The target is a MobA-like NTP transferase domain-containing protein from Bacillota.

Target sequence: MDIALIYMASGRGRRFGSNKLLYALNGRPLYQYGFIQLQEAARLLHRQEDMCCRLWVVSPYEEILDWCRKQGACVQKNSQAAEGMAASVRLGTACAGTAGAYAFFAADQPFIQGQTIVFFLRGFIRSGRSLGCMACGPRKGNPAIFLARYRPKLLALQGDTGGRQILRDHSEEVWYFSAAAEELQDIDTREDLKQALKML

Starting nanobody, numbered sequentially along the chain: QVQLQESGGGLVQAGGSLRLSCVASGRISSEDIMVWFRQAPGKERKFVAAIQDSTTLYAESVKGRFTISRDNAKNTVHLQMNSLKPEDTAVYYCHSELAGSGDQYWGKGTQVTVSS

The two are predicted to dock like this:
Amino acid sequence: MDIALIYMASGRGRRFGSNKLLYALNGRPLYQYGFIQLQEAARLLHRQEDMCCRLWVVSPYEEILDWCRKQGACVQKNSQAAEGMAASVRLGTACAGTAGAYAFFAADQPFIQGQTIVFFLRGFIRSGRSLGCMACGPRKGNPAIFLARYRPKLLALQGDTGGRQILRDHSEEVWYFSAAAEELQDIDTREDLKQALKML
Amino acid sequence: QVQLQESGGGLVQAGGSLRLSCVASGRISSEDIMVWFRQAPGKERKFVAAIQDSTTLYAESVKGRFTISRDNAKNTVHLQMNSLKPEDTAVYYCHSELAGSGDQYWGKGTQVTVSS
Repeated sequence: MDIALIYMASGRGRRFGSNKLLYALNGRPLYQYGFIQLQEAARLLHRQEDMCCRLWVVSPYEEILDWCRKQGACVQKNSQAAEGMAASVRLGTACAGTAGAYAFFAADQPFIQGQTIVFFLRGFIRSGRSLGCMACGPRKGNPAIFLARYRPKLLALQGDTGGRQILRDHSEEVWYFSAAAEELQDIDTREDLKQALKML
Repeated sequence: QVQLQESGGGLVQAGGSLRLSCVASGRISSEDIMVWFRQAPGKERKFVAAIQDSTTLYAESVKGRFTISRDNAKNTVHLQMNSLKPEDTAVYYCHSELAGSGDQYWGKGTQVTVSS
């Protein structure tokens, strides 16, 4: 099975006051932490499972696109990032083309680990379920994964709703992988950055 | 269907060790994900460690101190807990996520109490 891995690096961080994805966390821009882990997970899945994982990065920011392209990822500029999360999901799904599944990753989760991504993707494929997401107790979030039959629904998303609506509408088909809380932790404010530095 | 039974909990002083076991009464295989969770009083259930095939995953708070392992011949998963701290005090739950069906099962839990 081939999996489209879609790294969503489109958020501006309005509460952050500037582009949060470019702010350094311990000397490295925020967006690079999750990207490096995702790229490593893709390599491990190819070697260990013979899974074809193509990595796409969706962003309105040329600096993010340029760096990720140099790392070997496919990139797509998102000129509609201001329209909300649905635009990012639609664009990532469209530019990735036909795949067996579509997995979405947030660029503001610096503590997600490559091995966790491996467990998530391998576990999902082996689960026999059609949808999946990562969870910690009642908290659900990214990454999320959708089998190919959901491609039309992904392409039809509108507004600020991401793939979360599809997961809610088909909750009996969702496989949940419960991970450590820090792996779902996103960075939204400068205070979040400060606390994240203490966890390093 | 699978039933999971944890054992090996108890009271131990900080710095000590315990070994938890989880015995499955139904068929499990190396392709299944086996997970340990823990829940402190008044807190949400938290991930501790997972094993699938020969690969393992650990929460950062237990890395280097805890070791998950599997004995497929005995249908058993273990959690070796070393250098225990009072913050490790919790009910520890065994959890399985079966390949093929996606079915998930939980054990009843075993109490671990670490005194200072």

All structures and binding changes described here are computed predictions, not measurements.

## Mutant 1: S30D/Q52M/G100K

In the starting nanobody, S30 of CDR1 has no lasting contact with the target. Q52 of CDR2 rests against target F119 and R122 and hydrogen bonds to the latter, while G100 of CDR3 makes a backbone hydrogen bond with target R126.

The mutant is predicted to bind much worse, and no reliable complex emerges. A lysine near the target's arginines could be unfavorable, but the three mutations cannot be judged separately. The starting design remains the current lead.

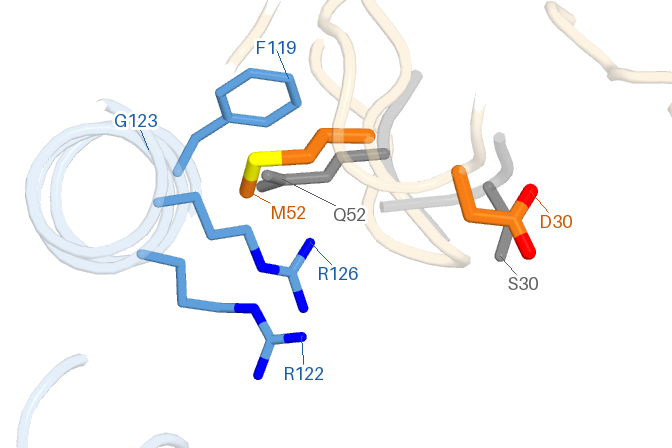
Q52M and S30D with target F119, R122, G123 and R126, showing old side chains in gray, new ones in orange and target residues in blue. Throughout, dashed lines are the polar contacts of just the one model drawn; the description keeps to bonds found in a majority of the models.

## Mutant 2: Q52M

Here methionine alone replaces the glutamine that lies against target F119 and hydrogen bonds to R122.

This is expected to reduce affinity. M52 spreads along the target helix, touching F119, R122, G123 and R126, but cannot keep the hydrogen bond. Binder I33 moves from F177 to F119, D53 gains a salt bridge to R122, and K63 bonds to Q113. Meanwhile, CDR3 loses G102's backbone bond to target S127 and D103's salt bridge to R129. The polar losses may outweigh the gains, and the mutation is not kept.

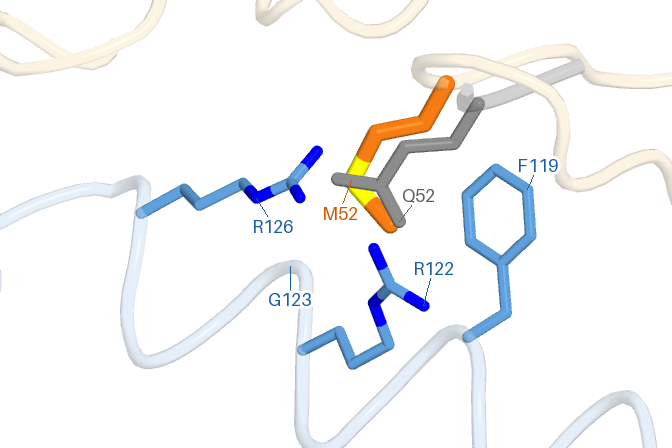
Q52M beside target F119, R122, G123 and R126.

## Mutant 3: T55E/E97I/S101T

T55 in CDR2 touches target F119 and hydrogen bonds to R122. In CDR3, E97 only grazes the target strand at W175, Y176 and F177, and S101 has a backbone hydrogen bond to R129.

The combination is predicted to bind more tightly. E55 stays against F119, forms a salt bridge with R122 and hydrogen bonds to target Q48. I97 settles against W175, and T101 preserves the bond to R129. An acid beside an arginine and a hydrophobic side chain beside an aromatic ring are both plausible gains, though neither is tested alone. This mutant becomes the current lead.

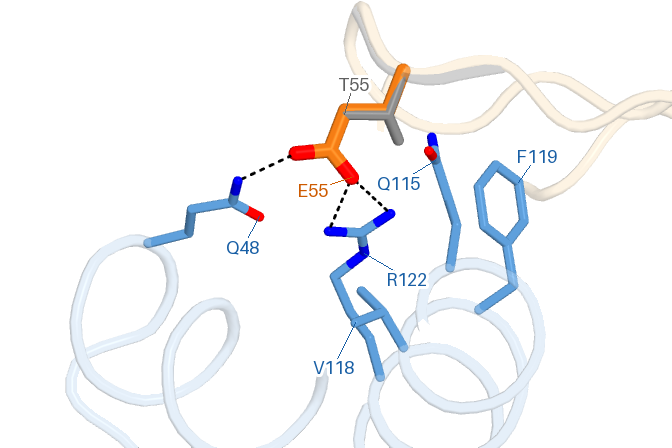
T55E with target Q48, Q115, V118, F119 and R122.

## Mutant 4: A50D/I51P/G100T

A50 in CDR2 sits against target F119, which its neighbor I51 only brushes. G100 supplies the backbone bond to target R126.

The result is expected to be a far weaker binder, with no dependable docking geometry. Aspartate may bury a charge against the phenyl ring, proline may distort the start of CDR2, and threonine may restrict the CDR3 backbone. Any of these could be responsible, and none is retained.

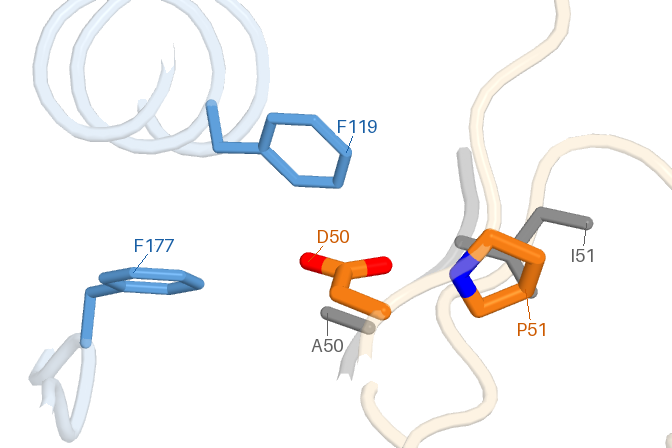
A50D and I51P, overlaid on the current lead's pose, near target F119 and F177.

## Mutant 5: A50W

Tryptophan replaces the binder's A50, whose methyl group touches target F119.

Binding is predicted to be much weaker, and the nanobody cannot be placed with confidence. Although aromatic rings often pair well, the alanine already reaches F119, so there is probably no room for an indole. Alanine stays.

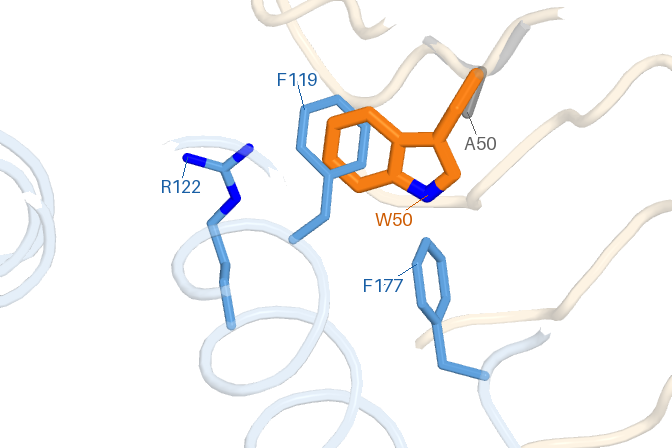
A50W in the current lead's pose, with target F119, R122 and F177.

## Mutant 6: D53Y

D53 in CDR2 has mixed surroundings: it forms a salt bridge with target R126 but lies close to the like charge of target E49.

Tyrosine here is expected to hurt considerably, and the model finds no convincing complex. Losing the salt bridge, perhaps together with the added bulk, seems to cost more than relief from E49 returns. The current lead is unchanged.

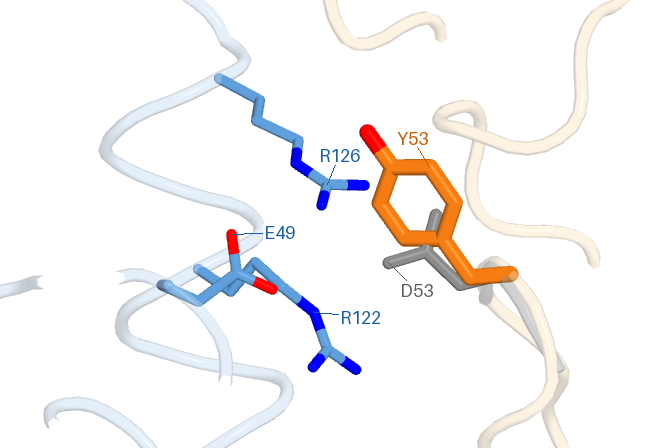
D53Y overlaid on the current lead's pose, among target E49, R122 and R126.

## Mutant 7: A99Y

A99 in CDR3 makes only marginal contact with target R126, and tyrosine offers a ring that could stack with an arginine.

The mutant is predicted to bind far worse and is set aside. With no trustworthy pose, the cause is uncertain. A large side chain might displace the adjoining G100 from its backbone bond to R126.

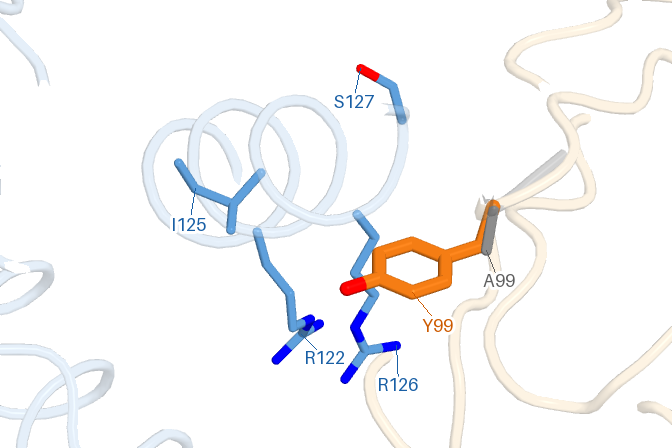
A99Y in the current lead's pose, with target R122, I125, R126 and S127.

## Mutant 8: A99F

The same alanine, at the edge of target R126, now becomes phenylalanine, an aromatic residue without the hydroxyl.

This too is expected to reduce affinity sharply, leaving the binding mode unresolved. The shared outcome points to the ring's bulk as the likely problem. A light contact does not necessarily mean there is space to fill, and A99 is retained.

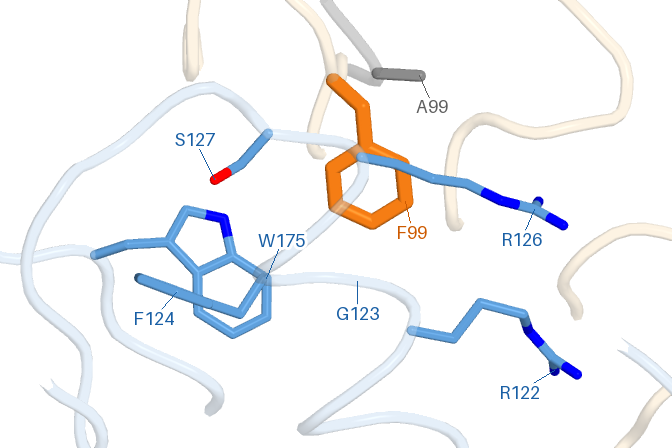
A99F overlaid on the current lead's pose, near target R122, G123, F124, R126, S127 and W175.

## Mutant 9: D53G

Glycine removes the binder's D53 side chain, and with it both the salt bridge to target R126 and the proximity to E49.

A much weaker binder is predicted, without a credible complex. Crowding cannot explain this result. Taken with D53Y, it suggests that the carboxylate itself matters, although glycine could also loosen CDR2. The aspartate stays.

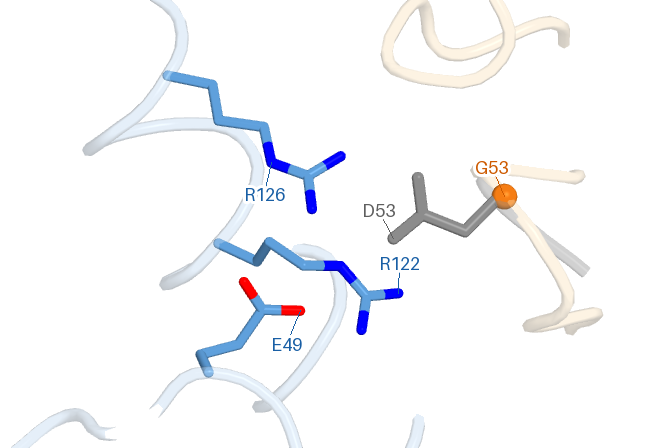
D53G in the current lead's pose, with target E49, R122 and R126.

## Mutant 10: D53Q/G100L/T101D

All three original residues engage target arginines. D53 pairs with R126, while the backbones of G100 and T101 hydrogen bond to R126 and R129, respectively.

Together the mutations are expected to hurt greatly, and no secure placement is found. Glutamine lacks the negative charge, which fits the other results at position 53, but the CDR3 changes may also contribute. The mutant is dropped.

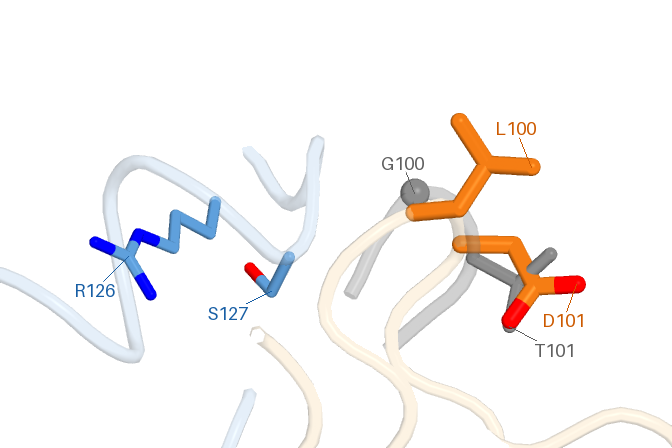
T101D and G100L overlaid on the current lead's pose, near target R126 and S127.

## Mutant 11: T56Y

T56 in CDR2 only skims target Q115 and F119, and lies between E55 and L57, which both contact F119.

With tyrosine, the nanobody is predicted to bind far more weakly, and its position on the target is uncertain. The threonine's faint contacts do not explain so large an effect, though a disturbance of its neighbors is possible. T56 is kept.

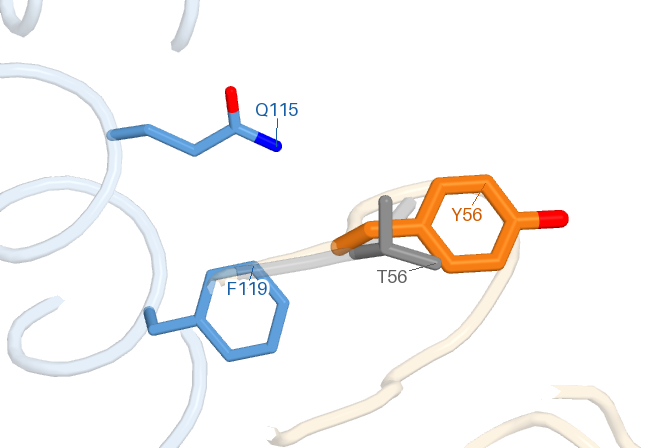
T56Y in the current lead's pose, beside target Q115 and F119.

## Mutant 12: I33L

In the current lead, I33 of CDR1 touches both F119 on the target helix and F177 on the strand. Leucine has the same size but branches one carbon farther from the backbone.

Even this conservative mutation is expected to lower affinity greatly, and it yields no reliable structure for the complex. Since hydrophobicity hardly changes, side-chain shape or backbone preference probably matters here. Isoleucine remains.

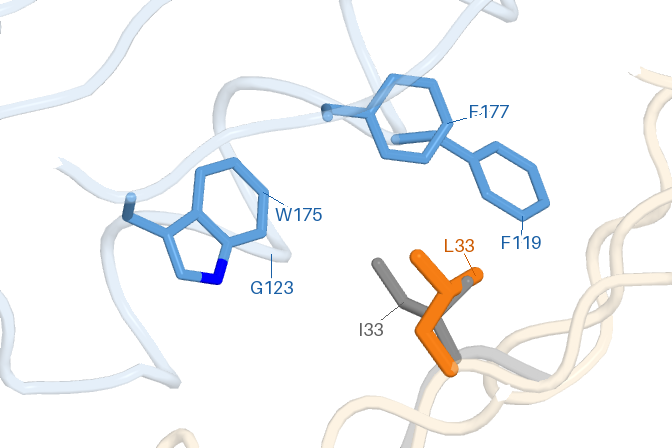
I33L overlaid on the current lead's pose, with target F119, G123, W175 and F177.

## Mutant 13: L57F

L57 in CDR2 nestles against target Q115, T116, F119 and F177. Phenylalanine keeps the position nonpolar but is larger and flatter.

The mutant is predicted to bind much worse, with no well-defined pose. Leucine probably fills this space already, leaving a rigid ring no good fit. The current lead stands.

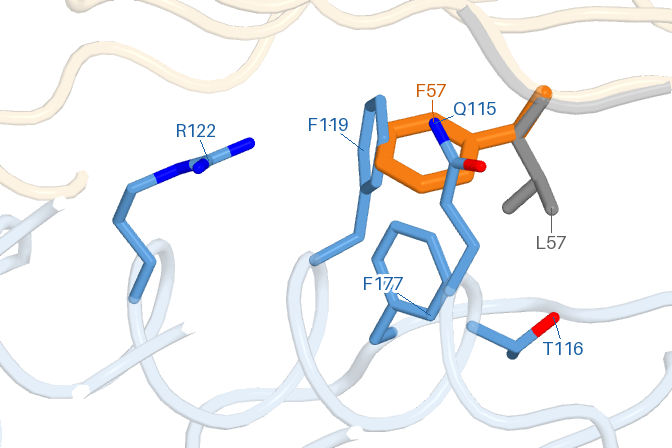
L57F in the current lead's pose, among target Q115, T116, F119, R122 and F177.

## Mutant 14: L98P

L98 in CDR3 has only a glancing contact with target S127. Proline shortens the side chain and constrains the backbone.

The mutation is expected to enhance affinity, although P98 has no persistent target contact of its own. Elsewhere, binder I33 gains contact with W175 and D53 adds a salt bridge to R122, while L57 loses F177 and T101 loses its bond to R129. The benefit is probably indirect, perhaps from holding CDR3 in a suitable shape. This mutant is now the current lead.

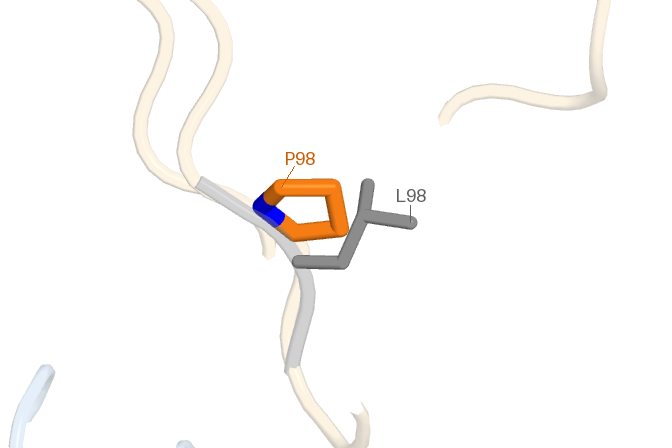
L98P, with no target residue close enough to be drawn.

## Mutant 15: D53A/S54G/Q104E

D53 now forms salt bridges with target R122 and R126, while the adjacent S54 has no regular target contact. Q104 in CDR3 hydrogen bonds to the backbone of target Y176.

This mutant is expected to be a much weaker binder, and no confident model of its complex is obtained. Loss of the D53 charge is again a likely cause. Glutamate also lacks glutamine's hydrogen-bond donor, and glycine adds flexibility, so the blame cannot be assigned. None of the mutations carries forward.

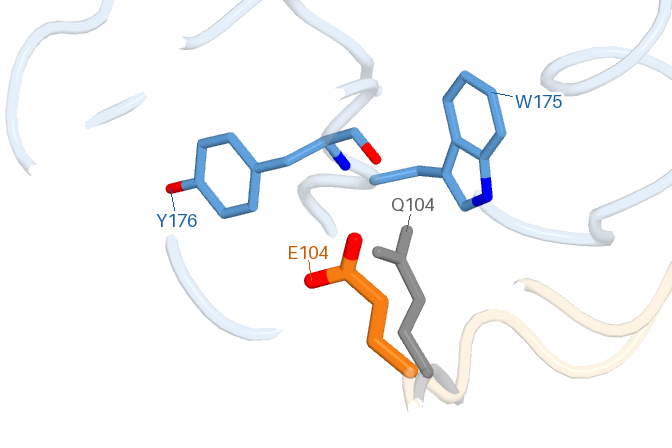
Q104E overlaid on the current lead's pose, beside target W175 and Y176.

## Mutant 16: Q52M

Methionine is tried at position 52 in a nanobody that now carries T55E/E97I/L98P/S101T. The glutamine still touches target F119 and R122 and hydrogen bonds to R122.

In this setting, the mutant is predicted to bind better and becomes the current lead. M52 lies against V118, F119 and R122. Binder L57 regains F177, while E55 gives up its salt bridge to R122.

Unlike in mutant 2, the CDR3 bonds from G102 to S127 and from D103 to R129 survive. The intervening mutations may stabilize that loop enough for methionine's nonpolar contacts to pay off, though which of them matters is unknown.

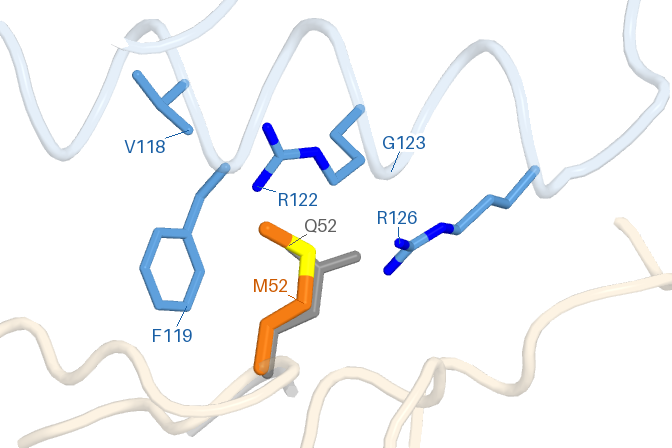
Q52M with target V118, F119, R122, G123 and R126.

## What the predictions favor

The best design overall carries Q52M/T55E/E97I/L98P/S101T and is predicted to bind far more tightly than the starting nanobody, with a confidently modelled interface.

Final sequence: QVQLQESGGGLVQAGGSLRLSCVASGRISSEDIMVWFRQAPGKERKFVAAIMDSETLYAESVKGRFTISRDNAKNTVHLQMNSLKPEDTAVYYCHSIPAGTGDQYWGKGTQVTVSS

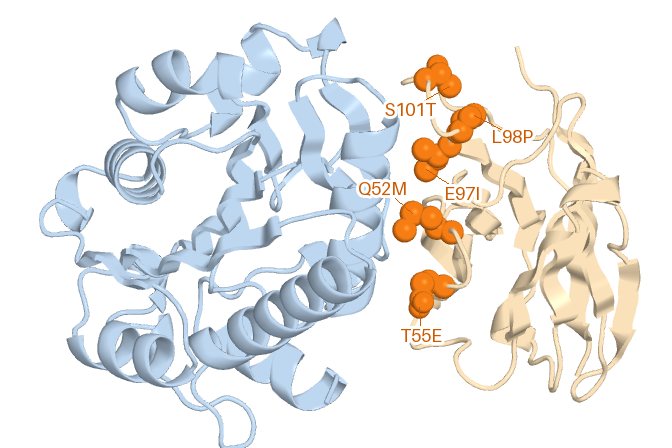
The final complex, with the target in pale blue, the binder in pale orange and side chains that differ from the start as orange spheres.

The predictions favor closely fitted, nonaromatic side chains against the target's aromatic patch of F119, W175 and F177. Binder I33 spans that patch, A50, M52 and L57 surround F119, and I97 meets W175 and F177. Methionine at 52 is favored only in the later background. Framework F37 and F47 extend the contact to target S178, A179 and A180.

The target's arginines favor acids and backbone hydrogen bonds. Binder D53 pairs with R122 and R126, and D103 with R129. E31 and G100 make backbone bonds with R126, and G102 with S127 and R129, while proline at 98 may support the loop's shape. At the margins, E55 ends up bonded to target Q115, K63 to Q113 and Q104 to the Y176 backbone.

The clearest things to avoid, according to the predictions, are removing the charge at 53, swapping I33 for leucine, and introducing aromatic rings at 50, 56, 57 or 99. G100 is replaced only alongside other mutations, but each such mutant is predicted to bind much worse, so glycine is the safer choice there.